Engineer: The binder covers a surface made mostly of loops on a bacterial CENP-V/GFA domain-containing protein.

The target sequence is: MTITARCHCGRTVMEVDAELPEKLTRCTCSLCSKRGHLFAYYRPDQFTVRQADSDAAYRWRSKQVANHFCSACGCDTYADSPAFDKDGSWDGKTRRIALNARLIDDFEAADWPVAVIDGKNLW

The starting minibinder, 73 residues long, is: GFPEYLAWLREQVPEMMPNLSDEEKERMAERFAGRLIMMPPPLDDGELSMEEAKAIGLEMIQRTREEMARAAQ

Here is the predicted structure of the unmutated complex.
């Protein structure tokens, strides 16, 4: 199954070779709480960027999290981050893709079940 | 870089928290690594030096030790 997601202007196009998760994720950490995205998590080998004409990334401190967005239209697109466990720990090597599910073609993310990860208090 | 910092945490946690099991020591080091990664940026956000990262790590370890001591009361 292939899921296609794109930013508003179409300059960023992403594909996922996997199904939608049963629940999307909303994280309450300091960055996510300000952006309002809804994440679907995938392994890097399930995720492909087909177009990235105006792709940009925000990183801070350790630079271990890259929060991508389209610099032309402003859409938050995906994040490349450590694959944190439920307790906020990281093994130092495993990576994870967080796709902004709001960008998925023909999909109403507002109607999908959402789980909250309390990032504010994990870290 | 960051792999060096995580290796340093894996050495420091056993020394500063000797009463934890081996499994708990490893898990705790990984939790402190996650805290550093997700910490909000400072005022000017420049690249974090190893010395700055280690200072933050020592503070996180000490605070956690104090919290655990209070919870054990």
């Amino acid at each position: 199954m292939t899921i296609t997601a794109r930013c508003h202007c179409g300059r960023t196009v992403m594909e996922v070779d996997a199904e939608l998760p049963e629940k999307l994720t909303r994280c309450t950490c300091s960055l996510c709480s300000k952006r309002g995205h809804l994440f679907a998590y995938y392994r890097p080998d399930q995720f492909t960027v087909r177009q990235a004409d105006s792709d940009a990334a925000y990183r801070w401190r350790s630079k271990q999290v890259a929060n991508h967005f389209c610099s032309a239209c402003g859409c938050d697109t995906y994040a490349d981050s450590p694959a944190f466990d439920k307790d906020g720990s990281w093994d130092g090597k495993t990576r994870r893709i967080a796709l902004n599910a709001r960008l998925i073609d023909d999909f109403e993310a507002a109607d999908w079940p959402v789980a909250v990860i309390d990032g504010k208090n994990l870290w | 870089g960051f792999p060096e910092y995580l290796a340093w945490l894996r050495e420091q946690v056993p020394e500063m928290m000797p009463n934890l099991s081996d499994e708990e020591k490893e898990r705790m080091a990984e939790r402190f690594a996650g805290r550093l990664i997700m910490m909000p940026p400072p005022l000017d956000d420049g690249e974090l030096s190893m010395e700055e990262a280690k200072a933050i790590g020592l503070e996180m370890i000490q605070r956690t030790r104090e919290e655990m001591a209070r919870a054990a009361q």

Analyst: Every structure and outcome here comes from computation, not measurement. The binder's second helix lies against target F84, W90 and W123, and the following loop runs past target W60 and R61.

Engineer: Binder E30 packs against target S89, W90 and D91, with a backbone hydrogen bond to W90. How does E30N stack up against the starting design?

Analyst: Ahead on predicted binding, so it becomes the running best. N30 keeps the S89 and W90 contacts but leaves D91, while binder M39 loses its packing on target R61. A shorter, neutral side chain may suit a spot beside an aspartate.

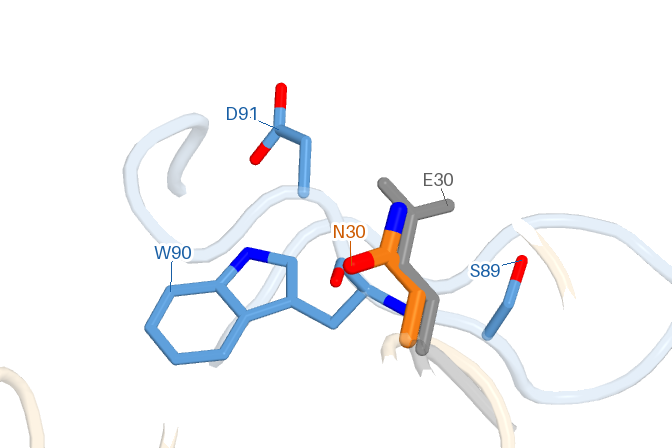
E30N beside target S89, W90 and D91, with the old side chain gray, the new one orange and target residues blue. In every panel, a dashed line is a polar contact in that particular model; a bond that most other predictions lack is treated as absent in the text.

Engineer: Binder R27 forms salt bridges with target D85 and D87, while loop residue D45 has no steady contact. Would R27I/D45E mature affinity?

Analyst: No, predicted affinity erodes sharply, and the complex cannot be placed reliably. Isoleucine cannot pair with those aspartates, a plausible cause, though D45E may contribute.

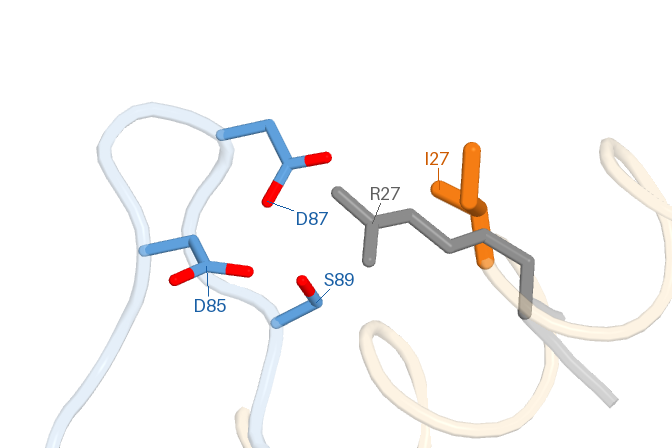
R27I near target D85, D87 and S89.

Engineer: Binder R35, in the second helix, rests on target W123. Does R35M make it stickier?

Analyst: No, it is predicted to be about equally sticky, so R35 stays. Methionine also rests on W123, suggesting that a long, flexible chain matters more here than charge.

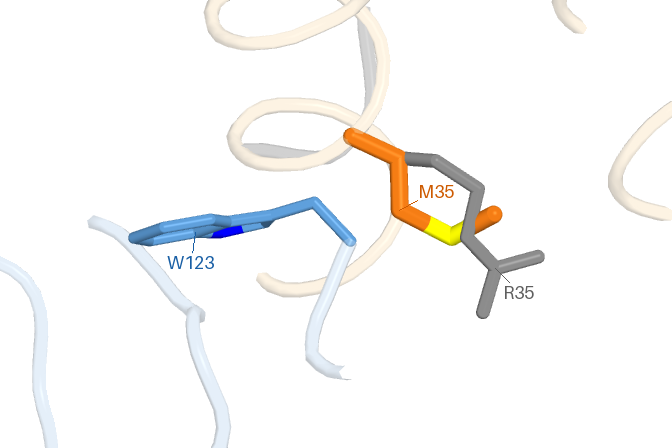
R35M beside target W123.

Engineer: Binder R31 hydrogen-bonds to the backbones of target D87 and L122, and M38 packs against target F84 and W123. With R31L/M38E, would binding get stronger?

Analyst: No, predicted binding weakens greatly, with no dependable pose. Leucine lacks arginine's side-chain hydrogen bond donors, and glutamate brings charge to an aromatic pocket. Either could be responsible.

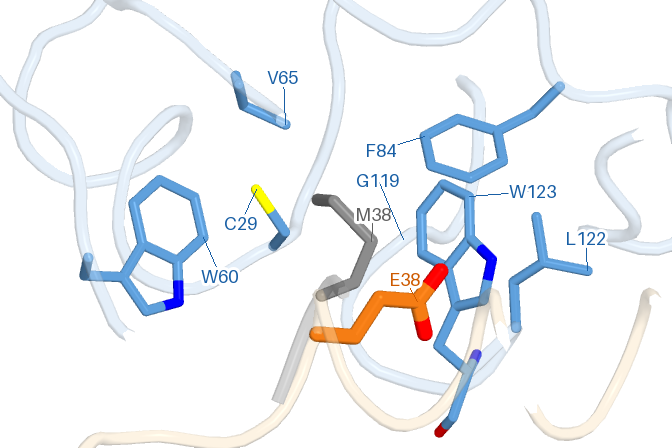
M38E, laid onto the earlier design's pose, near target C29, F84 and W123.

Engineer: Binder N30 sits against target S89 and W90, and loop residue E47 has no consistent partner. How does N30Q/E47R compare with the running best?

Analyst: Far behind in predicted binding. Q30 reaches target D91, R47 finds no steady partner, and binder P40 gains a backbone hydrogen bond to target R61. These contacts don't explain the drop, and neither change is isolated.

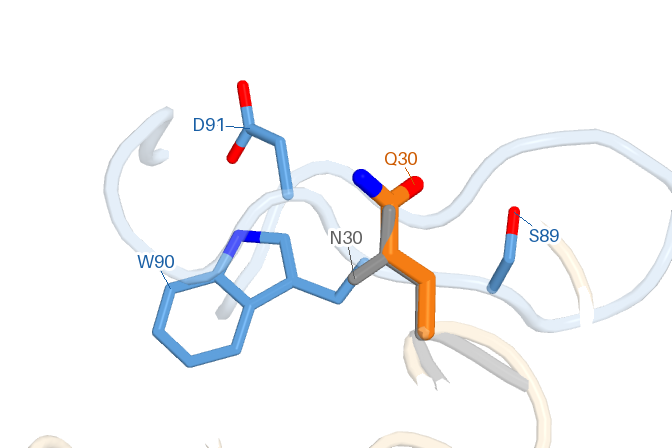
N30Q beside target S89, W90 and D91.

Engineer: Taking that same unpartnered E47, would E47D count as affinity-maturing?

Analyst: No, predicted affinity stays flat, and E47 remains. D47 forms a salt bridge with target K63, but such pairs may add little when exposed to water.

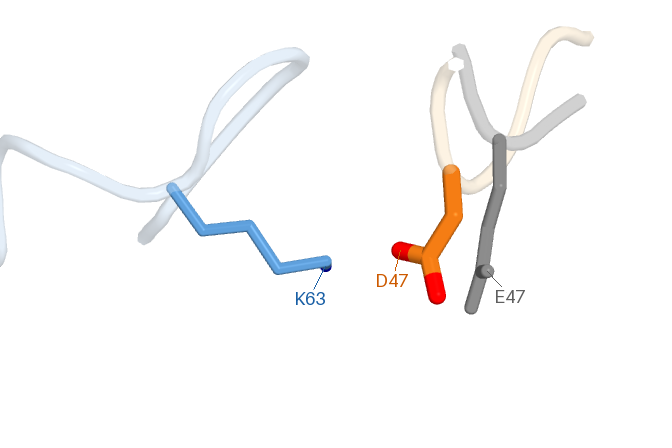
E47D beside target K63.

Engineer: Binder L6, in the first helix, only grazes target D91 and G92. Does L6E make it stickier?

Analyst: No, it is predicted to be much less sticky, with no trustworthy pose. Glutamate may repel D91, or the leucine may be needed to hold the binder's helices together.

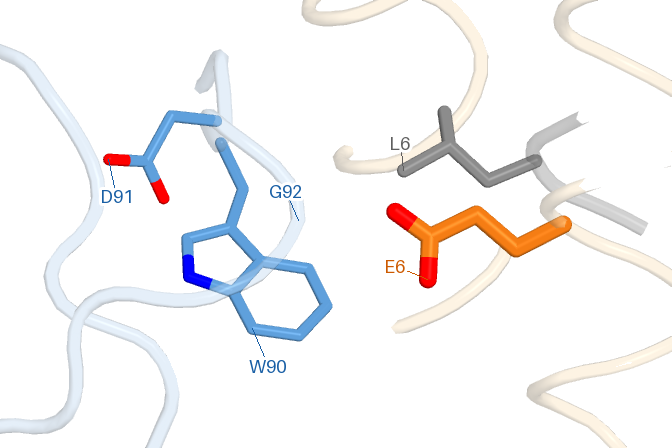
L6E near target W90, D91 and G92.

Engineer: Back to binder R35, resting on target W123. Would R35Y strengthen binding?

Analyst: No, the prediction is weaker binding. Y35 still packs on W123, and binder M39 regains target R61. The contacts show no obvious loss, but a rigid ring may fit less well than flexible arginine or methionine.

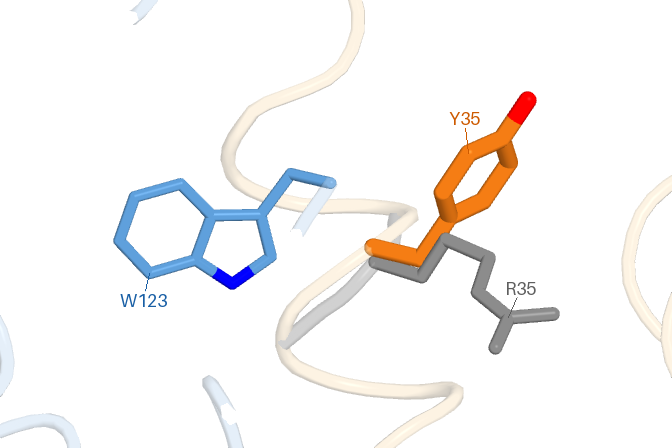
R35Y beside target W123.

Engineer: Binder R27 pairs with target D85 and D87, and E47 has no steady contact. Where does R27P/E47Y stand against the running best?

Analyst: Far behind, by prediction. P27 only brushes target S89, although Y47 packs on target K63 and binder M38 gains target W60. The salt bridges are gone, and proline may distort the helix. Both variants lacking R27 fare badly, but each carries another change.

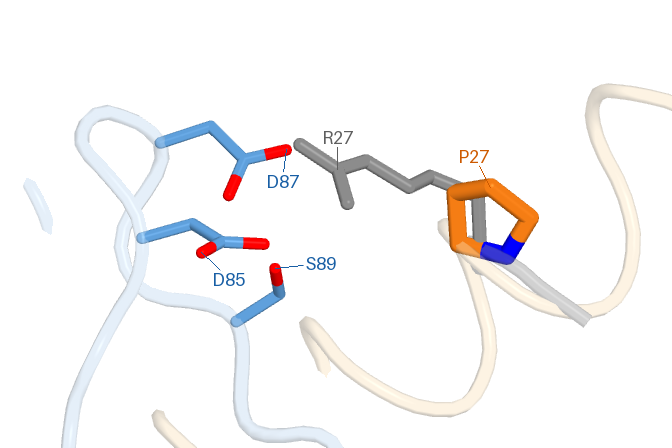
R27P near target D85, D87 and S89.

Engineer: Binder N30 packs on target S89 and W90 and bonds to W90 through its backbone. Is N30G an affinity-maturing change?

Analyst: No, computed affinity is about level, so N30 stays. G30 loses the packing but keeps the backbone bond, while binder R27 and R31 gain backbone hydrogen bonds to target S89. Close backbone approach may matter more than the side chain.

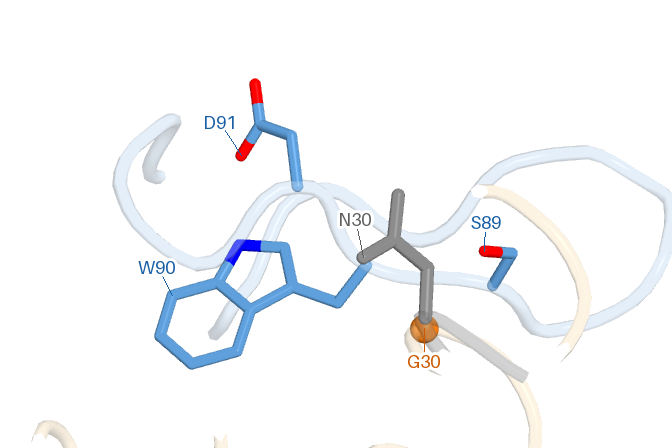
N30G beside target S89, W90 and D91.

Engineer: Binder G34, in the second helix, lightly touches target F84, G88 and W123. Is G34L stickier?

Analyst: No, far less sticky in the prediction, which settles on no reliable pose. The helix probably lies too close to the target here to admit a leucine.

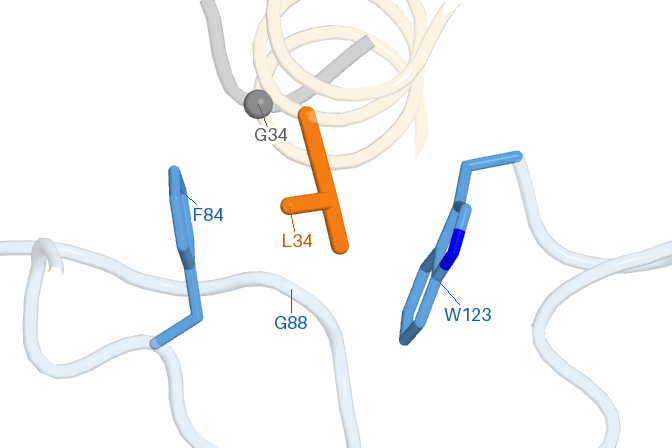
G34L near target F84, G88 and W123.

Engineer: Returning to binder N30, against target S89 and W90, would binding get stronger with N30V?

Analyst: No, it is expected to weaken greatly, and the pose becomes uncertain. Valine branches right beside the backbone, so it may obstruct the approach to W90 that asparagine and glycine allow.

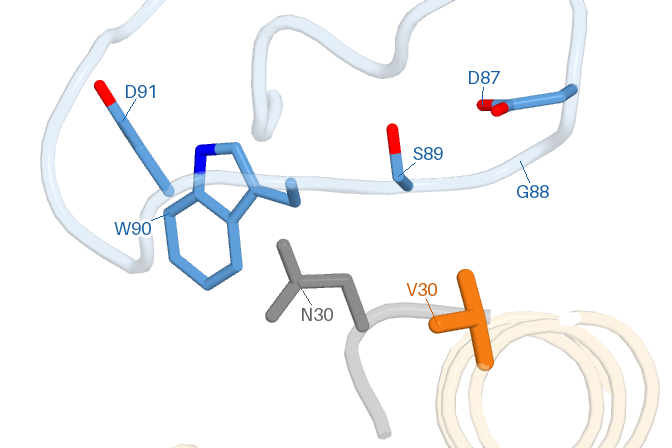
N30V near target G88, S89, W90 and D91.

Engineer: Binder P40, in the loop, makes glancing contact with target S30, W60 and R61. How does P40E stack up?

Analyst: Its predicted binding falls far behind the running best. E40 packs on S30, so contact alone doesn't explain it. Proline's rigidity may hold the loop in a useful shape.

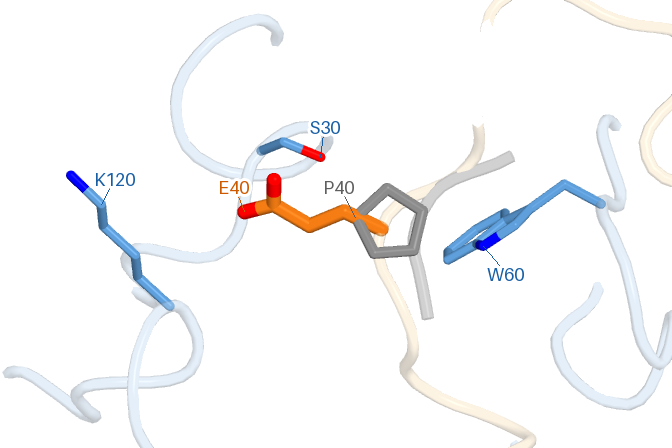
P40E near target S30, W60 and K120.

Engineer: Further along that loop, binder P42 packs on target R61. Would P42V mature affinity?

Analyst: Yes, predicted affinity improves, and P42V joins the running best. V42 only skims R61, so the contacts don't account for the gain. Perhaps removing this proline lets the loop settle differently.

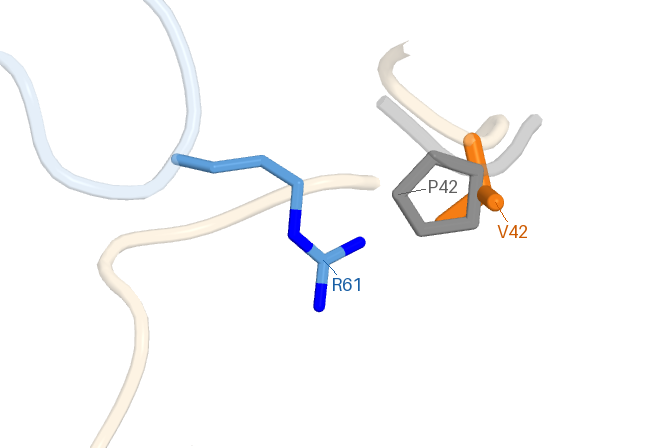
P42V beside target R61.

Engineer: In the running best, binder D45 now forms a salt bridge with target R61, and L48 packs against that arginine. Does D45K/L48Y make it stickier?

Analyst: Yes, it is predicted to be stickier, and both changes carry forward. K45 packs on R61, while Y48 packs on R61 and target S62 and makes a backbone hydrogen bond with R61. Binder G46 gains a backbone bond to R61, and binder E52 takes over the salt bridge. The loop seems to enclose the arginine more fully, though neither change can be credited alone.

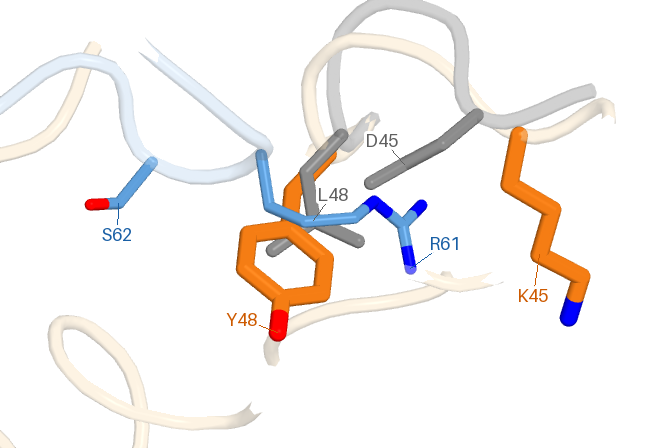
L48Y and D45K beside target R61 and S62.

Engineer: Binder G34 still just brushes target F84, G88 and W123. With G34P, would binding strengthen?

Analyst: No, modelled binding weakens severely, without a credible pose. Like leucine, proline adds bulk where there seems to be no room, and it may also kink the helix.

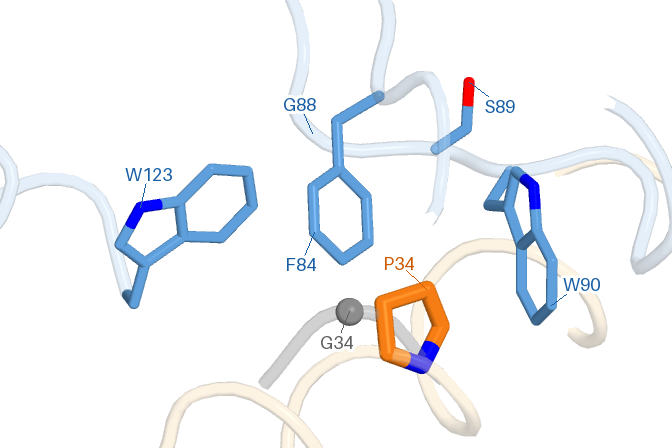
G34P near target F84, G88, W90 and W123.

Engineer: Binder M38 packs among target C29, F84 and W123. How does M38I compare with the running best?

Analyst: Far behind in the prediction, with no well-defined placement. Isoleucine is hydrophobic too, but shorter and branched, so the pocket probably selects for shape as well.

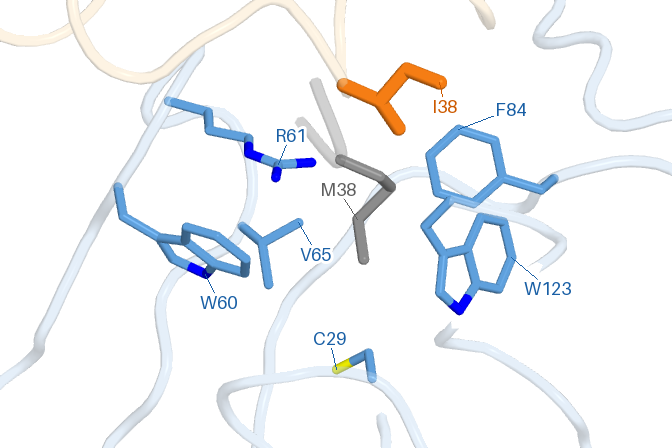
M38I near target C29, F84 and W123.

Engineer: Its neighbor, binder I37, packs against target Q64, P82, F84 and W90. Would I37V be affinity-maturing?

Analyst: No, predicted affinity erodes. V37 gains a backbone hydrogen bond to target S62 but loses P82. The missing methyl group probably leaves this hollow underfilled.

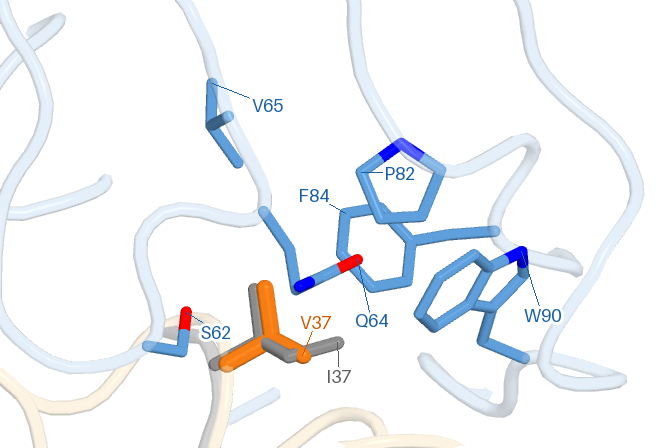
I37V among target S62, Q64, P82, F84 and W90.

Engineer: And binder M38, between target C29, F84 and W123: does M38L make it stickier?

Analyst: No, it is predicted to be much less sticky. L38 keeps F84 but loses C29 and W123, and binder R31 loses its hydrogen bond to the backbone of target D87. As with isoleucine, a branched chain apparently cannot match methionine's reach.

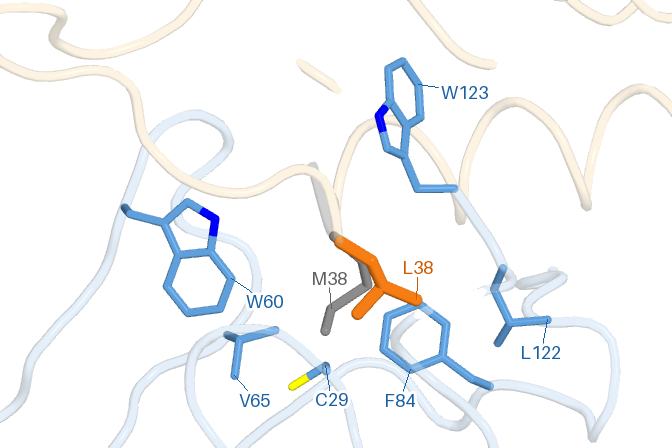
M38L near target C29, F84 and W123.

Engineer: Which design comes out best overall?

Analyst: The one carrying E30N/P42V/D45K/L48Y. Its predicted binding is far better than the starting design's, and its interface is modelled with confidence.

Its sequence is: GFPEYLAWLREQVPEMMPNLSDEEKERMANRFAGRLIMMPPVLDKGEYSMEEAKAIGLEMIQRTREEMARAAQ

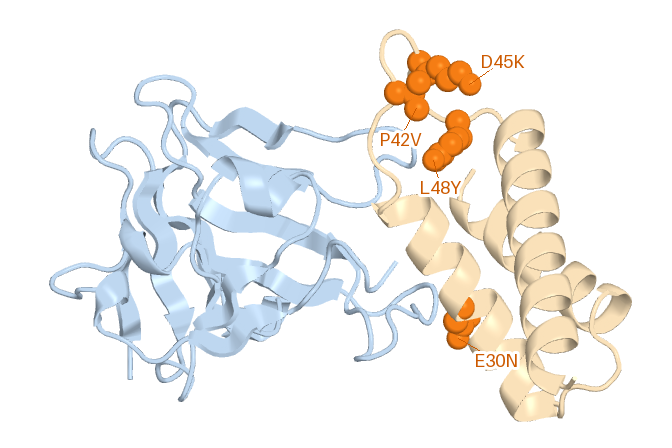
The final complex, with the target pale blue, the binder pale orange and side chains that differ from the start as orange spheres.

Engineer: So what does this target want from a binder?

Analyst: The predictions favor a closely fitted second helix, with isoleucine at binder position 37 and methionine at 38 filling the hydrophobic surface around target F84. Position 34 is best left as glycine, and 30 suits asparagine or glycine, with its backbone bonded to target W90. A flexible arginine or methionine at 35 covers target W123. Arginines at 27 and 31 appear to suit the acidic D85 and D87 loop, though their replacements always come with other changes.

In the binder's loop, the predictions favor proline at 40, valine at 42, and K45 together with Y48 around target R61, with binder E52 supplying the opposite charge. They disfavor glutamate at 6 or 40, valine at 30 or 37, leucine or proline at 34, tyrosine at 35, and branched substitutes for methionine at 38.